Substitutions in a minibinder against a Rotaria LAGLIDADG homing endonuclease

This site on a LAGLIDADG homing endonuclease from Rotaria poses a mixed chemical problem. It offers a strand with backbone groups available for hydrogen bonding, a helical patch where leucines lie among polar side chains, and a loop rich in serine. A binder has to cover the nonpolar surface while compensating the polar groups for the water they lose.

Target sequence: MPPFSNRSSSVRYLDLRGFNHFGHCQYYNDQQCSSLIRSPLGNQCEFLVIEVEKRTNIIDLVNKMNNLRSLNVRCRDRNKNDNELIKWLQTRLPSTCSFAKDSKFSNDIRLWIR

Starting minibinder, 92 residues: GKEKEYVVNVGEVLSLIRFVFKEPDEKILELLVKKIGKLKLPPREILKNFVLIISFAVEVQGFSSLSEEKKKKVIKFLEKVGKELEKEIKKQ

Predicted complex (target, then binder):
Amino acid sequence: MPPFSNRSSSVRYLDLRGFNHFGHCQYYNDQQCSSLIRSPLGNQCEFLVIEVEKRTNIIDLVNKMNNLRSLNVRCRDRNKNDNELIKWLQTRLPSTCSFAKDSKFSNDIRLWIR
Amino acid sequence: GKEKEYVVNVGEVLSLIRFVFKEPDEKILELLVKKIGKLKLPPREILKNFVLIISFAVEVQGFSSLSEEKKKKVIKFLEKVGKELEKEIKKQ
Repeated sequence: MPPFSNRSSSVRYLDLRGFNHFGHCQYYNDQQCSSLIRSPLGNQCEFLVIEVEKRTNIIDLVNKMNNLRSLNVRCRDRNKNDNELIKWLQTRLPSTCSFAKDSKFSNDIRLWIR
Repeated sequence: GKEKEYVVNVGEVLSLIRFVFKEPDEKILELLVKKIGKLKLPPREILKNFVLIISFAVEVQGFSSLSEEKKKKVIKFLEKVGKELEKEIKKQ
């Protein structure tokens, strides 16, 4: 079965956060992000919620997940300053990407990828 | 058809796959069946997406790096998960 034939699947919104009753973040490393990007599930994904180890993981996800339209990401490598991370991303991602800080309950960054 | 926006949280499935790579028991089998069966998808979609979700989860956790012997054991165990999932879904 070709990877693109999975378009019949209804899964377009994917939340990859870890065990809820532990409250711990499961940060994805380089290999795990690469596996997601190459996977049929990742290829069809339009809305992703994920926690990643490195800010460069965010660049890879945005650039390589071809159907991704919205990303909610928490990054371990944020130097305890989400505004600095957003500026870092703004200089490295297409100007058509919009950013917002998710202020509800976490230090998540929301990206709209156009 | 109208597109459905199902939010599918597979993080718990991913976490359980680490135990499948070690020495999984009946408890891990029951937990996997329960967590996959309770995904917020129609029952038919759960069965259809089982292989997709499991393939993703094992790859993320490093399945390709396992020995061939371990890969066979993991595949056998996951086949049992699939069979039990079918039974669980038919109860609904």

All the structures and binding outcomes here come from computation, and none has been measured. In the starting model, binder Val8 and Val10 make backbone hydrogen bonds to the target strand carrying Tyr13 and Asp15. The binder's third helix runs from the serine-rich loop to the helical patch, where its Leu52, Phe56 and Val60 lie. Each trial makes one substitution in the working design, meaning the best binder so far.

Trial 1. The binder carrying Glu12→Arg is predicted to bind less well than the starting design. Glu12, in the binder's first helix, has no consistent partner on the target, and the arginine variant cannot be placed with confidence. Reversing the charge may be unfavorable here, but there are no reliable contacts to explain the loss. Glu12 stays.

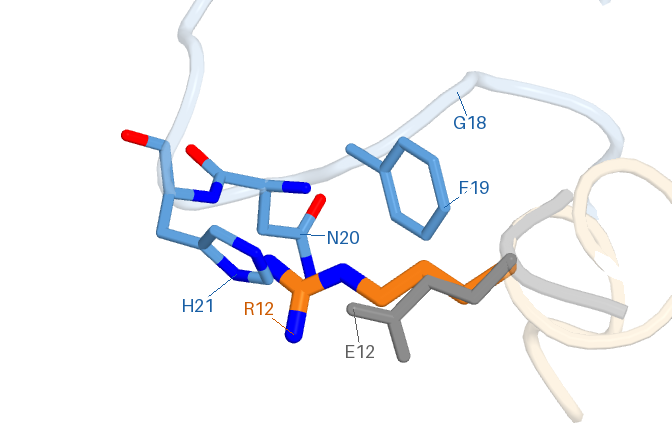
Glu12→Arg near target Gly18, Phe19, Asn20 and His21, with the variant laid onto the earlier pose and the old side chain gray, the new one orange and target residues blue. The close-ups each come from a single predicted structure, whose polar contacts are dashed; some don't hold up in repeat predictions, and the text doesn't count them.

Trial 2. With Asn49→Thr, the predicted affinity rises. In the third helix, the asparagine hydrogen bonds to target Ser9, whereas the threonine only grazes target Val11. Further along, binder Phe56 gains contact with target Tyr28. An exposed hydrogen bond is often worth little because water competes for it, so the benefit may come from a better seating of the helix. Thr49 joins the working design.

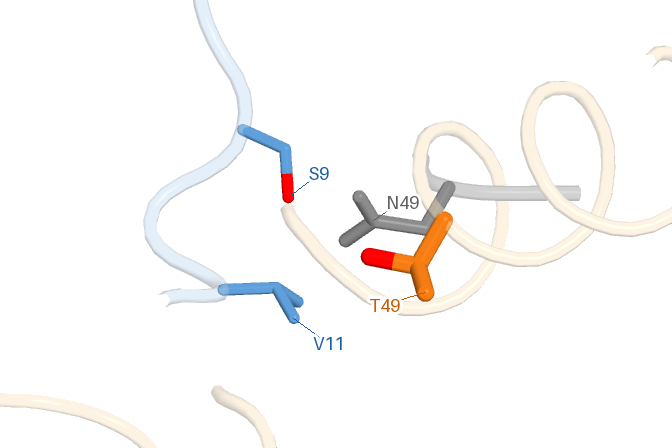
Asn49→Thr beside target Ser9 and Val11.

Trial 3. The modelled interaction of the Val60→Gln variant loses strength against the working design. Val60 rests against target Gln32 and makes a backbone hydrogen bond to it. The longer glutamine reaches target Tyr28 and Ser35 as well, but lacks that bond. Its neighbors also change partners: binder Phe56 trades target Tyr28 for Ser39, and binder Leu52 trades target Pro40 for Asn6. The extra reach seems to disturb the packing of the third helix, and Val60 is retained.

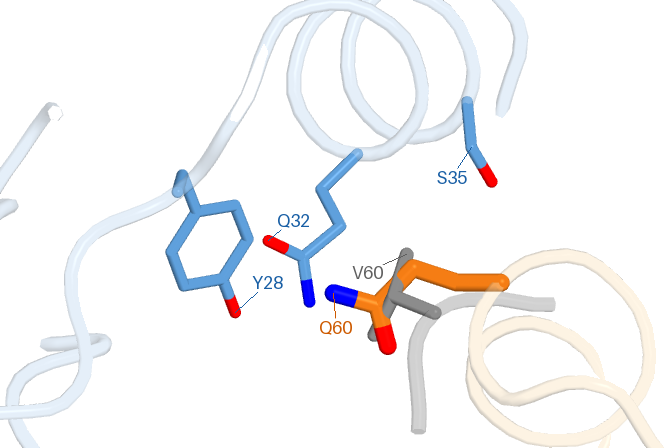
Val60→Gln with target Tyr28, Gln32 and Ser35.

Trial 4. The Tyr6→Lys binder outperforms the working design in predicted binding. Tyr6, in the binder's N-terminal loop, lies against target Ser10 and pairs its backbone with target Arg12. The lysine instead lies against target Tyr13, and binder Glu45 picks up target Ser8. A lysine's long aliphatic stem and terminal charge can both suit an aromatic ring, which may explain the preference. Lys6 is carried forward.

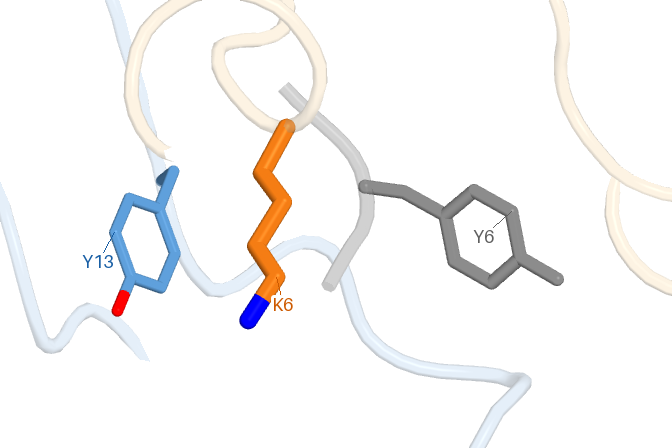
Tyr6→Lys beside target Tyr13, with the earlier binder laid onto the variant's pose.

Trial 5. With Val8→Thr introduced, the computed affinity falls. The backbone hydrogen bonds to target Tyr13 and Asp15 survive, but the packing against target Val11 does not. Binder Lys6, Val10 and Glu45 also lose their contacts with target Tyr13, Leu14 and Ser8, respectively. Threonine is nearly the shape of valine, with a hydroxyl replacing one methyl, so the result suggests that nonpolar character matters at this loop position. Val8 stays.

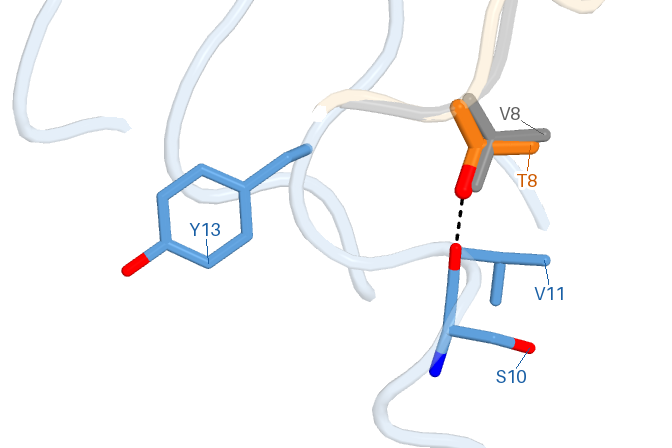
Val8→Thr with target Ser10, Val11 and Tyr13.

Trial 6. The Arg44→Lys variant keeps about the same predicted binding strength as the working design. Neither side chain makes a lasting contact with the target from this third-helix position, and the positive charge is conserved. Binder Glu45 loses target Ser8, apparently at little cost. The working design keeps Arg44.

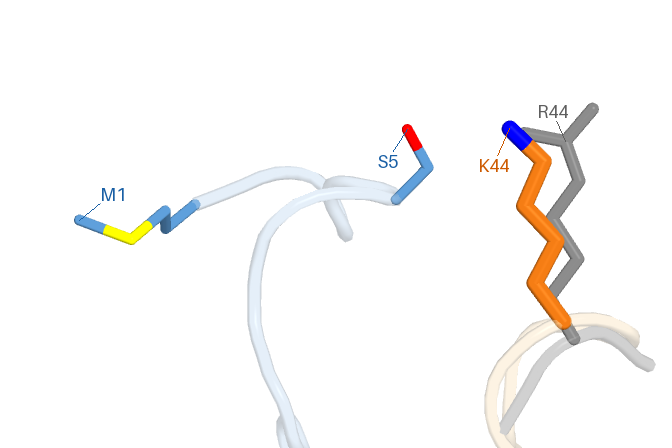
Arg44→Lys with target Met1 and Ser5.

Trial 7. Carrying Glu45→Tyr, the binder is predicted to underperform the working design. The glutamate sits against target Ser8 in the serine-rich loop, while the tyrosine only brushes target Asn6. Binder Lys6 also comes away from target Tyr13. A bulky ring probably fits this polar loop less well than a carboxylate does, and the substitution is dropped.

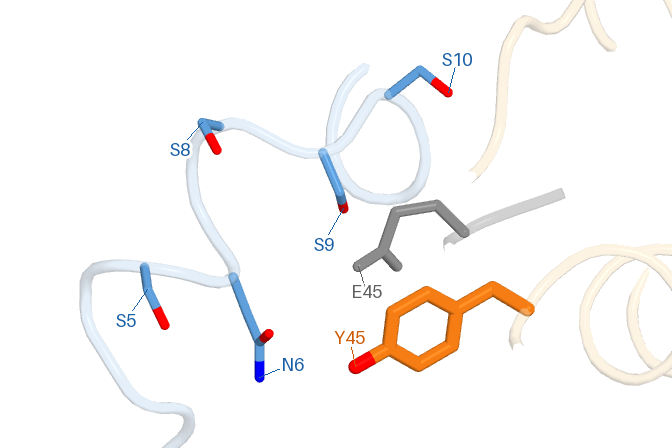
Glu45→Tyr with target Ser5, Asn6, Ser8, Ser9 and Ser10.

Trial 8. With Arg44→Tyr, the expected affinity drops. Tyrosine, like arginine and lysine at this position, finds no stable partner on the target, so local contacts do not explain the result. The contact between binder Lys6 and target Tyr13 is again lost, which may point to an indirect effect on how the binder sits. Arg44 remains.

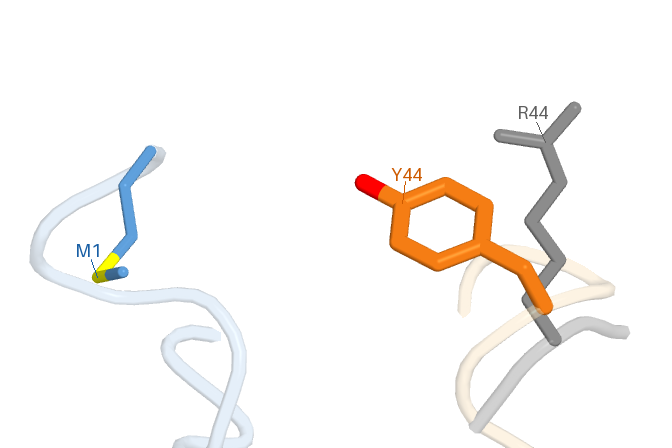
Arg44→Tyr with target Met1.

Trial 9. The modelled interaction of the Leu52→Phe variant is far weaker than that of the working design. Both side chains press against target Pro40 and Leu41. Elsewhere, binder Val51 gains target Phe4 and binder Glu45 loses target Ser8, changes that hardly account for so large a loss. One plausible reading is that the rigid ring is too bulky to sit comfortably between the third helix and the target. Leu52 is kept.

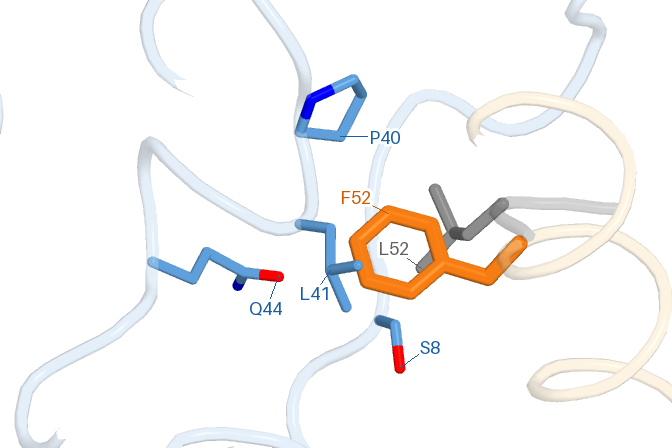
Leu52→Phe with target Ser8, Pro40, Leu41 and Gln44.

Trial 10. The binder with Phe56→Ile falls far short of the working design in predicted binding. The phenyl ring spans target Tyr28, Leu36 and Leu41, whereas isoleucine reaches only Leu41. Binder Arg18 loses its hydrogen bond to target Gln26, and binder Lys6 and Glu45 lose target Tyr13 and Ser8. A new hydrogen bond from binder Asn9 to target Asp15 and a contact between binder Val60 and target Ser35 do not compensate. Hydrophobicity alone appears insufficient without the breadth of the ring, and Phe56 stays.

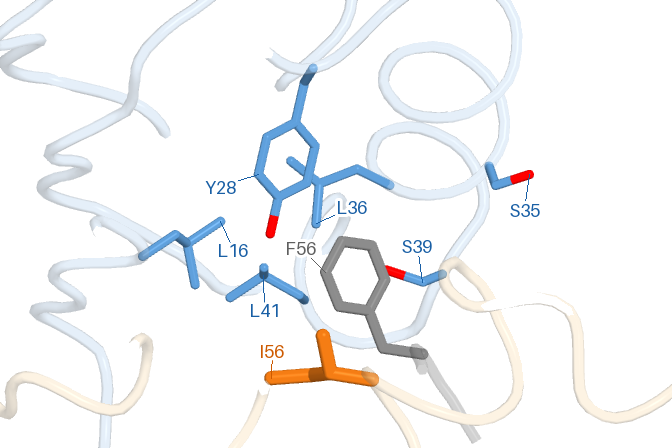
Phe56→Ile with target Leu16, Tyr28, Ser35, Leu36, Ser39 and Leu41.

Trial 11. With Val7→Phe in place, the predicted affinity increases. From the N-terminal loop, valine touches target Tyr13, Asp15 and Phe47. Phenylalanine keeps these and adds target Leu14, Leu48 and Val49, although binder Glu45 lets go of target Ser8. The target's strands seem to offer more nonpolar surface than valine can cover, and burying it is the likely source of the gain. Phe7 enters the working design alongside Lys6 and Thr49.

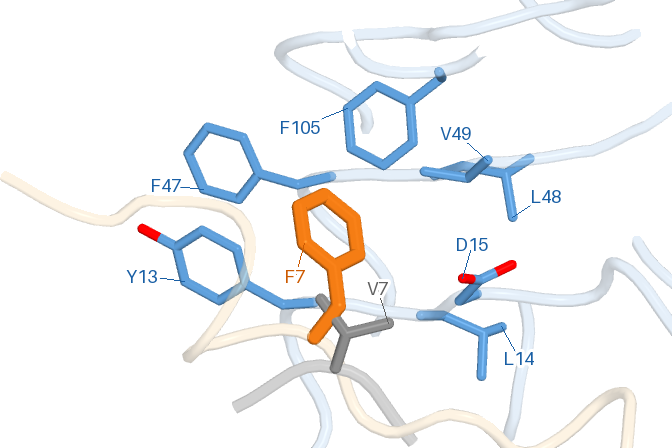
Val7→Phe with target Tyr13, Leu14, Asp15, Phe47, Leu48, Val49 and Phe105.

Trial 12. The computed interaction of the Leu52→Gln variant is about as strong as that of the working design. In this background leucine contacts target Pro40, while glutamine contacts both Pro40 and Leu41 and hydrogen bonds to target Gln44. The cost of taking water from an amide may cancel those additions. Set beside the phenylalanine result, this suggests that size and flexibility matter more here than polarity. Leu52 remains.

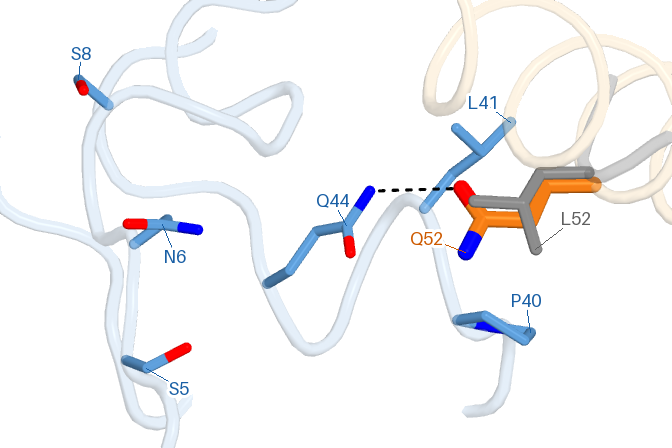
Leu52→Gln with target Ser5, Asn6, Ser8, Pro40, Leu41 and Gln44.

Trial 13. The Ser65→Lys binder roughly matches the working design in predicted binding. The position lies in a binder loop where neither residue engages the target, so the added length and charge presumably go into solvent. The substitution is not adopted.

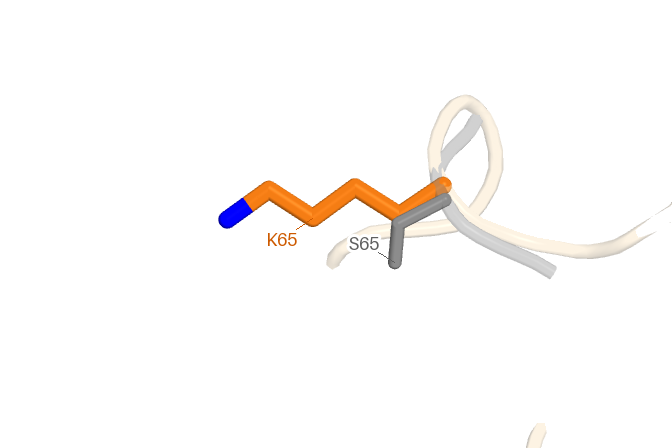
Ser65→Lys, with no target residue near enough to be drawn.

Trial 14. With Lys6→Tyr, which restores the starting residue, the predicted affinity falls sharply. Lysine's packing against target Tyr13 gives way to packing against target Ser10 and backbone hydrogen bonds with target Ser10, Arg12 and Tyr13. Binder Glu5 also meets target Arg12, and binder Asn9 bonds to target Asp15. However, binder Glu3 loses its salt bridge to target Arg110, binder Lys4 leaves target Phe105, and binder Phe7 leaves target Leu14. Tyrosine seems to favor a different arrangement of the whole N-terminal loop, whose extra hydrogen bonds do not repay what is given up. Lys6 stays.

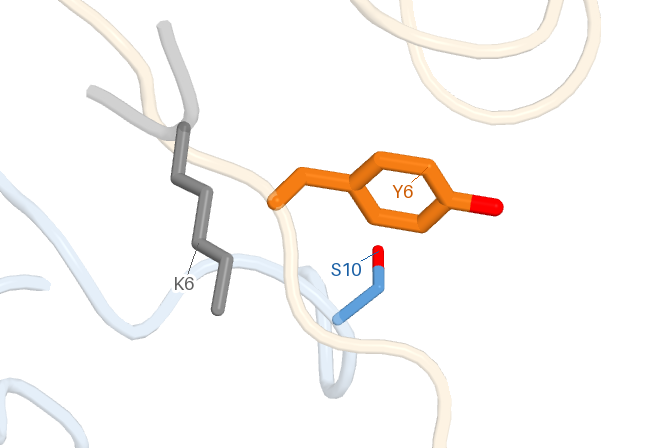
Lys6→Tyr beside target Ser10, with the earlier binder laid onto the variant's pose.

Trial 15. The Glu45→Asp variant holds approximately the modelled strength of the working design. Glutamate now lies against target Ser10, and the shorter aspartate meets target Ser9 instead. Binder Phe19 replaces binder Glu12 as a partner of the target's own Phe19, and binder Phe56 gains target Ser39. The serine-rich loop appears to accept either acid more readily than it does tyrosine. Glu45 is retained.

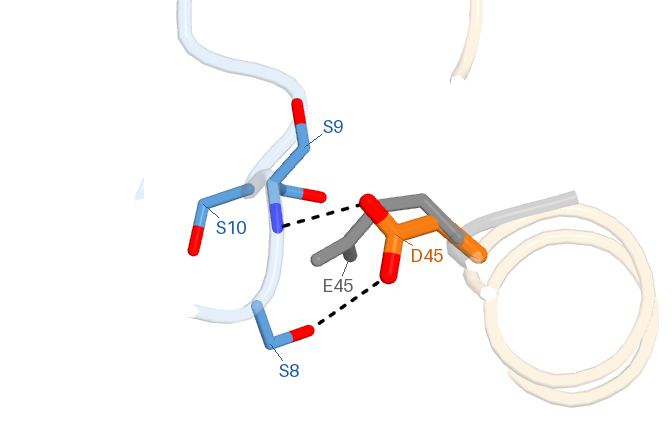
Glu45→Asp with target Ser8, Ser9 and Ser10.

Trial 16. With Val8→Ser, the computed affinity declines. Serine keeps the backbone pairing with target Tyr13 and Asp15 and adds a hydrogen bond to the backbone of target Ser10, but gives up the packing against target Val11. Binder Lys4 and Phe7 lose target Phe105 and Leu48, and binder Arg18 touches target Gln26 without hydrogen bonding to it. As with threonine, a hydroxyl seems a poor exchange for valine's nonpolar contact. Val8 is kept.

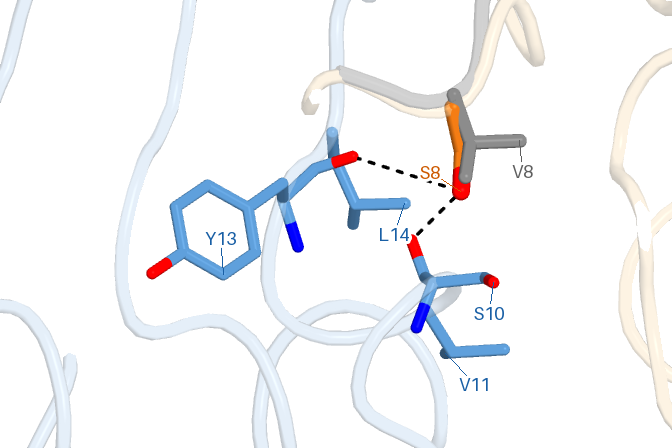
Val8→Ser with target Ser10, Val11, Tyr13 and Leu14.

The best design overall is the one from trial 11, carrying Tyr6→Lys + Val7→Phe + Asn49→Thr. It is predicted to bind far better than the starting design, and its interface is modelled with confidence.

Final sequence: GKEKEKFVNVGEVLSLIRFVFKEPDEKILELLVKKIGKLKLPPREILKTFVLIISFAVEVQGFSSLSEEKKKKVIKFLEKVGKELEKEIKKQ

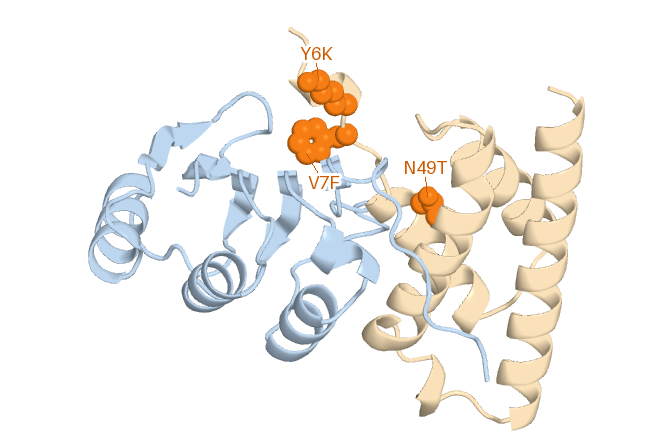
The whole final complex, with the target pale blue, the binder pale orange and the side chains that differ from the start as orange spheres.

The predictions favor a binder that holds both the target's strands and its helical patch. At the strands, binder Val8, Val10 and Gly11 supply backbone hydrogen bonds to target Asp15, with Val8 also pairing with target Tyr13. The preferred binder side chains are lysine at position 6 against target Tyr13, phenylalanine at 7 across the nonpolar strand surface, and a nonpolar valine at 8 against target Val11. The final model also has a salt bridge from binder Glu3 to target Arg110, and hydrogen bonds from binder Ser15 and Arg18 to the target's Phe19 backbone and Gln26, though no trial tests those positions directly.

Along the binder's third helix, the predictions favor a broad aromatic ring at 56 over target Tyr28, Leu36 and Leu41, with leucine or glutamine at 52, a compact valine at 60, threonine at 49 and either acid at 45. They disfavor small hydroxyl side chains at 8, tyrosine at 6, 44 or 45, phenylalanine at 52, isoleucine at 56, glutamine at 60 and, with an uncertain pose, arginine at 12. Added hydrogen bonds are a poor guide to predicted affinity here, and added bulk is favored where there appears to be nonpolar surface left to cover and room to cover it.